The target is the hydrogenase maturation protease from Rhodococcus.

Target sequence: MITVVLGLGNDYRRDDGLGPAVAREVAARVAADVRVSASDGDPTRMLDAWAGADLAVLVDAVVSDPPRPGTVHRFDSNIVAALPTPAVSTHGLGLVTALELGSVLDRLPCRWVLYVVEVVDVGCGRGLSPAAAGAVESVVQAVLSELAGLTGQPAVGRSPNAPAPDWSNPAAYS

Starting binder sequence: MRFRVRDEDGRVVELDYEFDGERPVLQFKNGIRLEVLDISDDSVTVRLSNSSKSRVFNLPPDLFERLLSYGYRRPGLVERQ

A model of the two together, with the target as the first chain:
């Protein structure tokens, strides 16, 4: 079984570094046969990162309006046919492009799971806000549970019944 | 416009596409088909299709080069429609 963990983001844009931060923590805790990397949202790099994967676990951030920092959303390719909008996450446009290219190229993982964490600060600079930093460990545990095959068990640190952001309004995601 | 494509042996081959009113169609492996619709300095517009779906993409040239490397075959890559 080929398993990939991909953190989407930019360590130099405050909370946009959440995906890479989760990826680094996961890399420290998994066997060497789990491929763990970070990506800046380029579709080619995503296609390369999940090449041949049976499972790809993706982590990204989103700026929500109204802000509910630290709220975690999970999307599973076994449940959804496609992401509801490219604005689902900070790097959602690149991700949707990669999924659509991969579909035509027969280069999709057999399954993908996307964790999106609501954040507030994507300005210039390193370091996560307290709310984003506080979410890292719970998302790491959720990712590790996916890799262990503990399906059907919520592993996120927030209530699974929290309302999702309004995905039909792009302003709610910026 | 020139593109560098890696073939199945890992060799880099240069392709030079000129848009002259004909749209080259490339037959990839597994029935995947790529048609170049437009080329500019900053983007390449392609129609990519398999047996069940077809979709138009507006790709940066670097992404287009990598896409060609998934399917490039000498000299069977270029067919006219």

All structures here, and all verdicts on whether a change helps, harms or preserves binding, are computed rather than measured.

## Step 1: F57W

What does F57W, in the binder's sixth strand, do?

It ranks worse than the starting design, which remains the baseline, the best design so far. F57 lies against target E100 and L101. The tryptophan variant cannot be placed reliably on the target, perhaps because the larger ring lacks room.

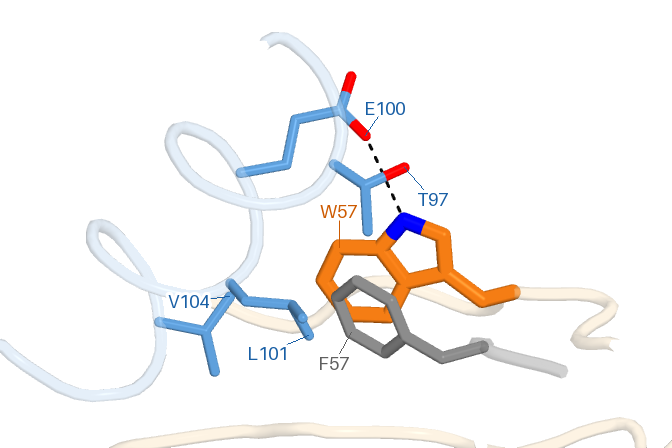
F57W beside target T97, E100, L101 and V104, with the old side chain gray, the new one orange and target residues blue. Throughout, dashed lines are the polar contacts of just the one model drawn; only those that persist from model to model count as bonds in the text.

## Step 2: F57V

How does a smaller replacement, F57V, fare?

It is predicted to be deleterious and is dropped. The binding geometry is again uncertain, but valine may be too short to reach target E100 and L101. Together, the two steps suggest a site sized for phenylalanine.

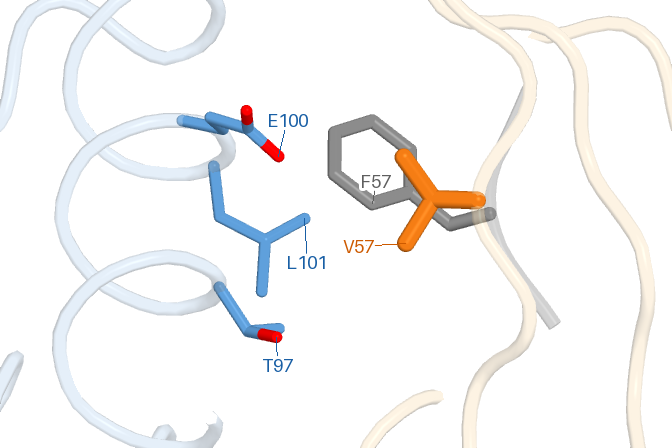
F57V, overlaid on the earlier pose, near target T97, E100 and L101.

## Step 3: Y70F

What happens when Y70F removes a hydroxyl from the binder's first helix?

The replacement is predicted to be neutral, and the baseline stands. Y70 rests against target L47, L105 and R107. Its hydroxyl seems dispensable here, although the variant yields no dependable pose to check.

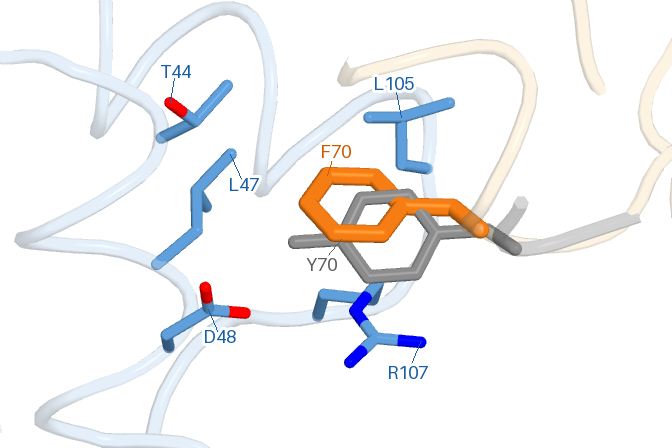
Y70F among target T44, L47, D48, L105 and R107.

## Step 4: Y70T

What if Y70T removes the whole ring?

It ranks about the same, so Y70 stays. Threonine loses target L47 and L105 and only grazes R107. Meanwhile, binder F57 gains contact with target V104 and binder R66 forms a hydrogen bond to target T44, which may compensate.

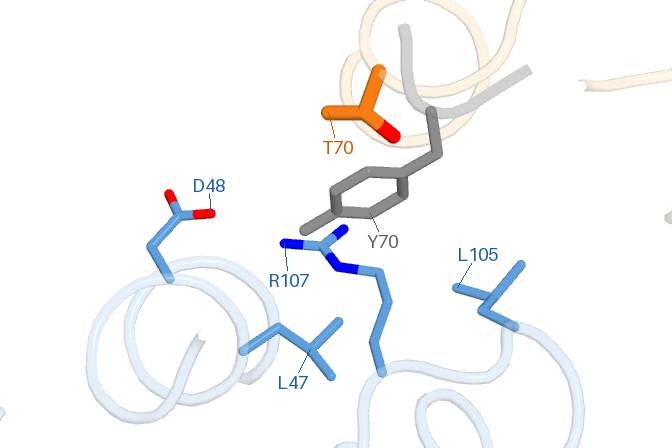
Y70T with target L47, D48, L105 and R107.

## Step 5: R55K

How does R55K, exchanging one positive residue for another in strand 6, compare?

It is predicted to strengthen binding and becomes the baseline. Both side chains lie against target E100 and form a salt bridge with it, so the contacts do not explain the gain.

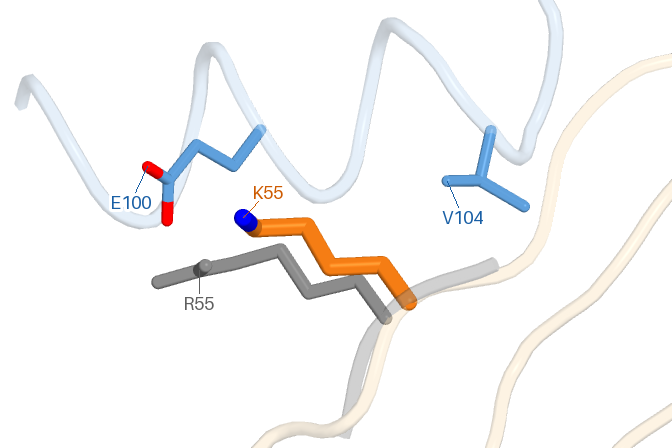
R55K next to target E100 and V104.

## Step 6: R66V

What follows from R66V in helix 1?

The variant ranks far worse and is discarded. R66 forms a salt bridge with target D42 and touches T44. No reliable complex emerges with valine, which presumably lacks both the charge and the reach for that role.

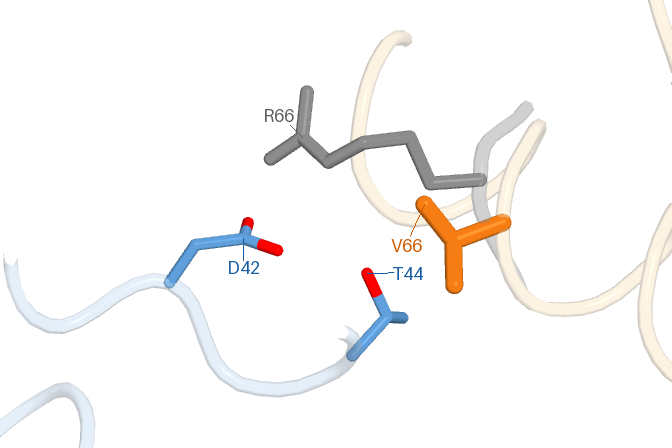
R66V, overlaid on the earlier pose, near target D42 and T44.

## Step 7: N50L

What is the effect of N50L, in a binder loop?

Binding is predicted to weaken greatly, and N50 is retained. The asparagine touches target V104 and hydrogen-bonds to its backbone. Leucine's side chain cannot make that bond, a plausible cause, though the variant's placement is uncertain.

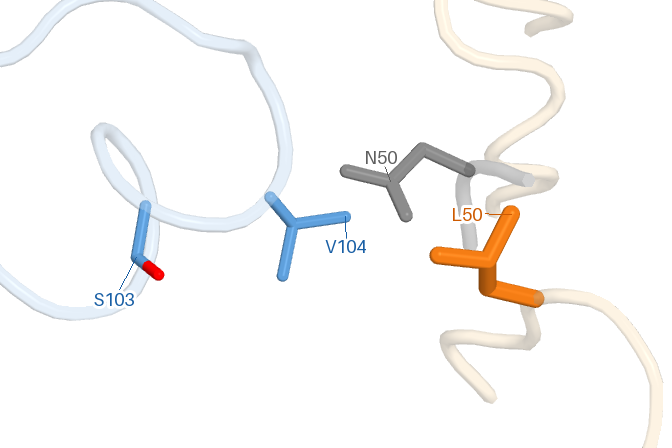
N50L, superimposed on the earlier pose, by target S103 and V104.

## Step 8: K53S

Where does K53S, in the same loop, rank?

It ranks far worse, leaving the baseline unchanged. K53 hydrogen-bonds to target S103 and lies along V104. The variant has no trustworthy pose, but serine, though polar, is probably too short to do both jobs.

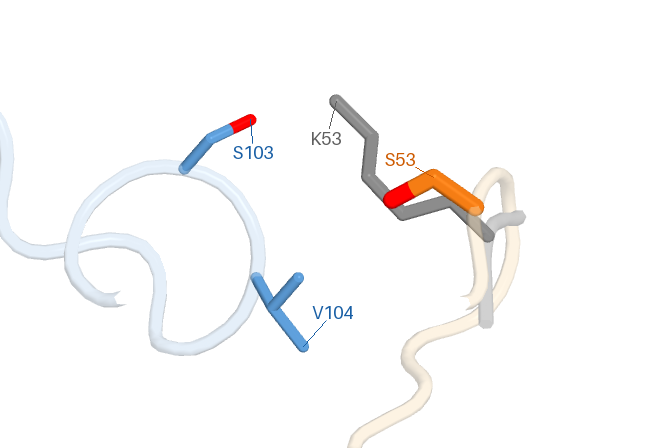
K53S beside target S103 and V104.

## Step 9: K55Y/R74Q

What does K55Y/R74Q, in strand 6 and helix 1, do?

The pair is predicted to be strongly deleterious and is not kept. K55 makes a salt bridge with target E100, whereas R74 only brushes target R107. Losing that bridge is a likely cause, but neither replacement is tested alone and the new contacts are unresolved.

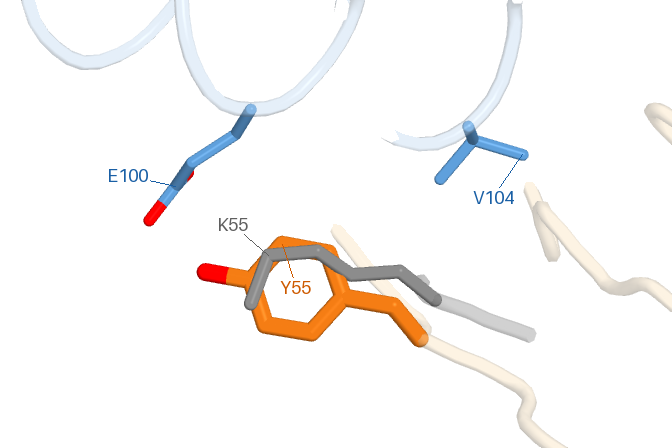
K55Y, overlaid on the earlier pose, near target E100 and V104.

## Step 10: L48A/R74W

How does L48A/R74W, in strand 5 and helix 1, fare?

It ranks worse, and the baseline holds. L48 touches target V104 and L105, while alanine keeps only V104, and binder F28 also loses L105. W74 settles against target A51 and R107. The lost hydrophobic packing may outweigh that addition, though the two effects cannot be separated.

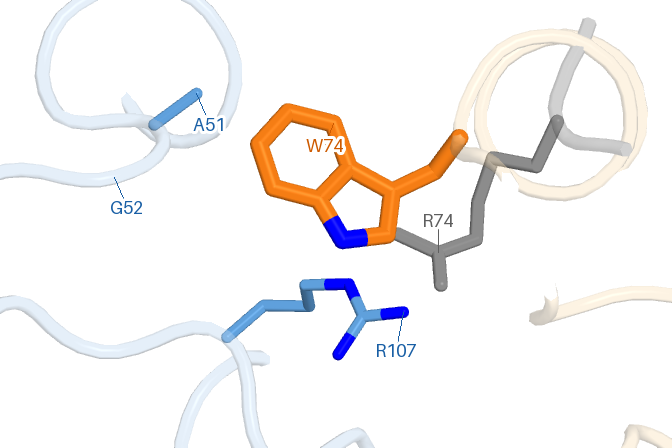
R74W with target A51, G52 and R107.

## Step 11: I32F

What happens when I32F puts a ring on strand 4?

It is predicted to weaken binding, so I32 stays. Isoleucine contacts target L105. The variant cannot be positioned with confidence, and the bulkier ring may simply fit this spot less well.

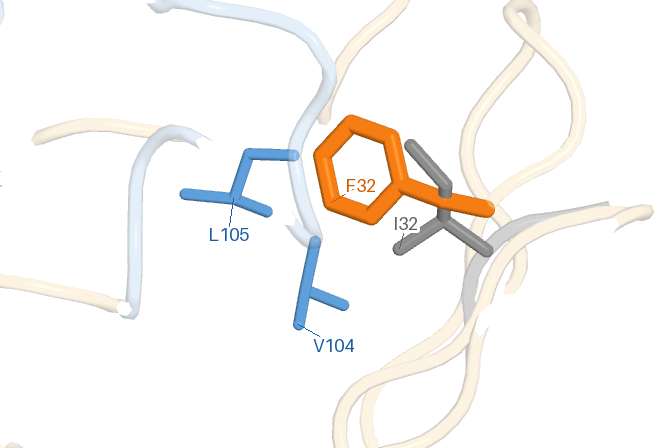
I32F near target V104 and L105.

## Step 12: R73Y

How does R73Y, in helix 1, compare with the baseline?

It ranks worse and is set aside. R73 forms a salt bridge with target D48, whereas tyrosine makes no lasting target contact. Binder Y70 gains target T44 and trades its packing against D48 for a hydrogen bond, apparently too little to replace the charge pair.

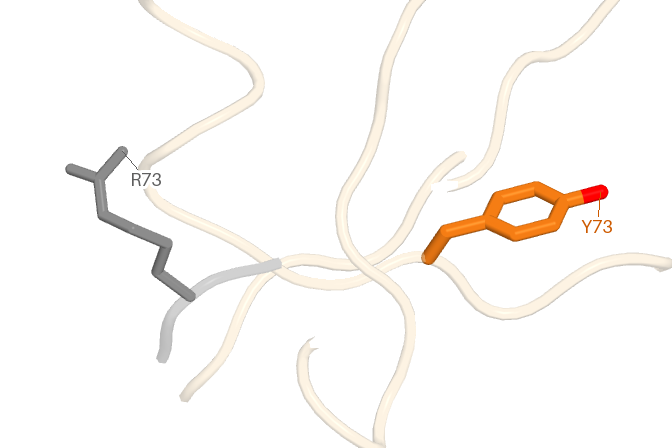
R73Y, with the old binder overlaid on the new pose and no target residue close enough to draw.

## Step 13: L48V/K53R

What comes of L48V/K53R, in strand 5 and the following loop?

The combination is predicted to be deleterious and is dropped. V48 keeps target V104 but loses L105, and R53 keeps the hydrogen bond to target S103 but loses V104. Binder Y70 gains a hydrogen bond to target R107 while leaving D48. Thinner hydrophobic packing may be responsible, with neither replacement singled out.

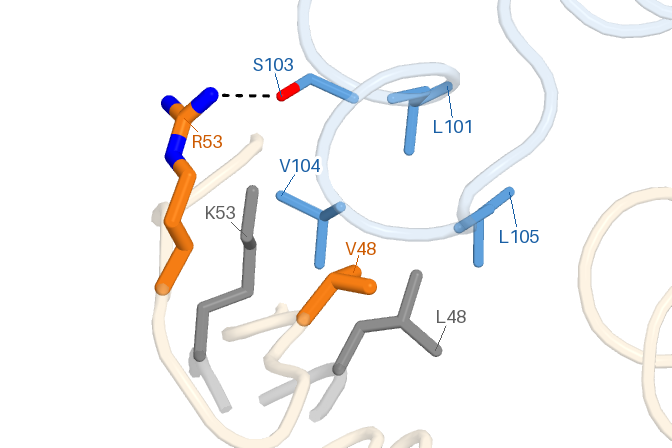
L48V/K53R beside target L101, S103, V104 and L105.

## Step 14: N50G/L63F

What is the result of N50G/L63F, in the loop and helix 1?

It ranks far worse, and neither replacement is carried forward. In the baseline, N50 bonds to the backbone of target V104 and L63 sits against target P43. The variant's geometry is unclear. Glycine's missing amide side chain, crowding by phenylalanine, or both could account for the drop.

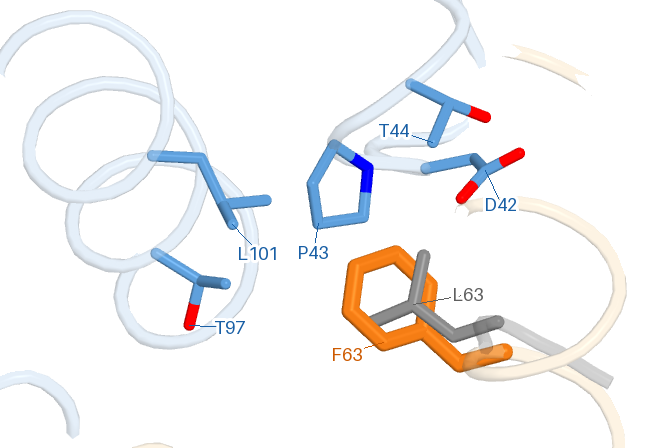
L63F among target D42, P43, T44, T97 and L101.

## Step 15: Y17L

What does Y17L, in strand 2, change?

It is predicted to be beneficial and joins R55K in the baseline. Neither tyrosine nor leucine touches the target consistently, so the contacts offer no explanation. An effect on the binder's own packing is possible.

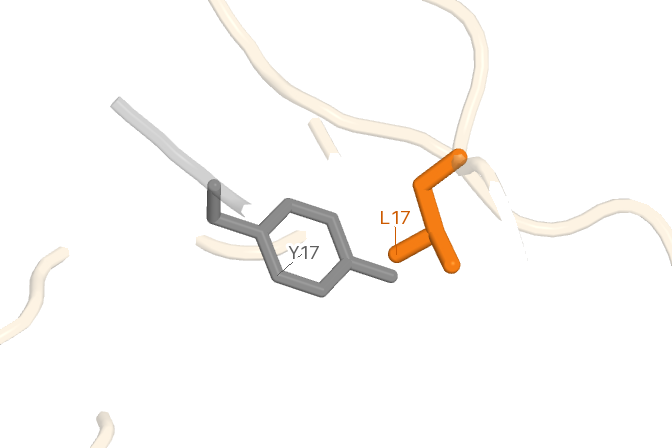
Y17L, with the old binder overlaid on the new pose and no target residue near enough to show.

## Step 16: P75F/L77F

How does P75F/L77F, in helix 1 and the loop after it, fare?

It ranks better, and both replacements enter the baseline. P75 has no stable target contact, but F75 lies against target L105 and R107, and binder Y70 also picks up L105. F77 gives up the contact L77 makes with R107. Fuller burial of L105 may explain the gain, although neither replacement is isolated.

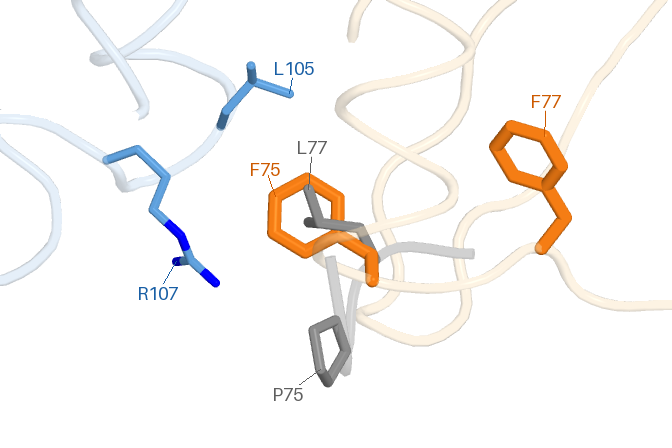
P75F/L77F near target L105 and R107, with the old binder overlaid on the new pose.

## Step 17: N50E/L63I

What happens with N50E/L63I, in the loop and helix 1?

Predicted binding weakens sharply, so the baseline is kept. N50 bonds to the backbone of target V104 and L63 meets target P43, while the variant gives no dependable complex. Like leucine and glycine, charged glutamate has no side-chain hydrogen-bond donor, which fits all three results at position 50. L63I may also contribute.

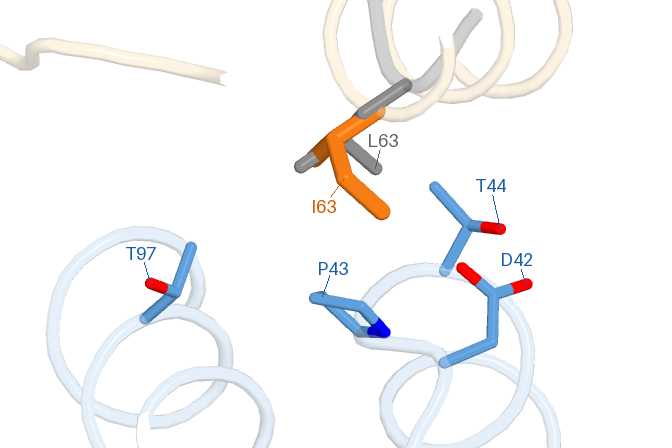
L63I with target D42, P43, T44 and T97.

## Step 18: L67V/Y70L

Where does L67V/Y70L, both in helix 1, rank?

It ranks far worse and is rejected. L67 packs against target L101, whereas valine only skims L101 and T44. L70 keeps target T44 and L47 but loses D48 and L105. Binder F75 also loses L105, though binder R66 gains T44. Looser packing is a plausible cause, but Y70T is neutral on an earlier baseline, so losing the ring need not be to blame.

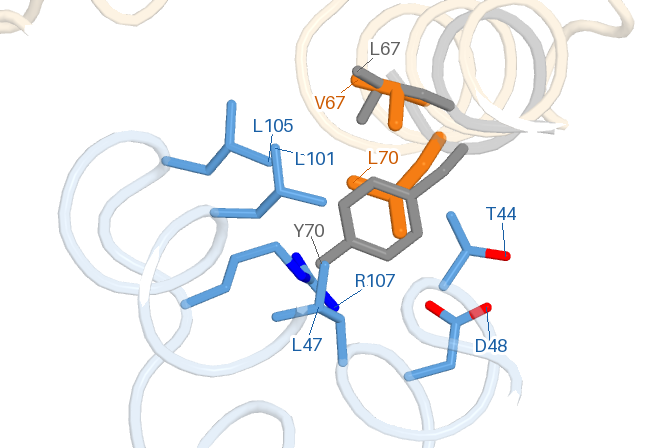
L67V/Y70L among target T44, L47, D48, L101, L105 and R107.

## The resulting design

The best design overall carries Y17L/R55K/P75F/L77F. It ranks far better than the start, and its interface is predicted with confidence.

Final binder sequence: MRFRVRDEDGRVVELDLEFDGERPVLQFKNGIRLEVLDISDDSVTVRLSNSSKSKVFNLPPDLFERLLSYGYRRFGFVERQ

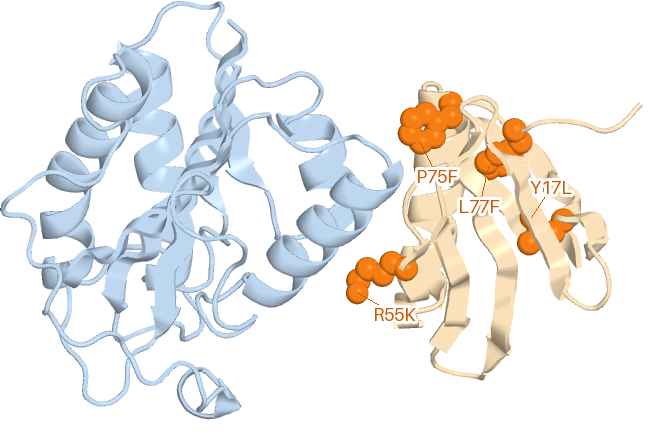
The whole final complex, with the target pale blue, the binder pale orange and side chains that differ from the start as orange spheres.

The predictions favor closely fitted hydrophobic side chains over target L101, V104 and L105, supplied by binder I32, L48, F57, L67, Y70 and F75, with L63 against target P43. Position 57 prefers phenylalanine to tryptophan or valine, and position 32 prefers isoleucine to phenylalanine. Position 70 is more tolerant, at least in the starting design.

Around this patch, they favor positive binder residues facing the target's acids: R66 at D42, R73 and R74 at D48, and K55 at E100, where lysine outranks arginine. In the binder loop, they favor N50 bonding to the backbone of target V104, and the long K53 reaching target S103. The changes to avoid are removing those charges or loop hydrogen bonds and, on the evidence of paired replacements only, shortening L48 or L67.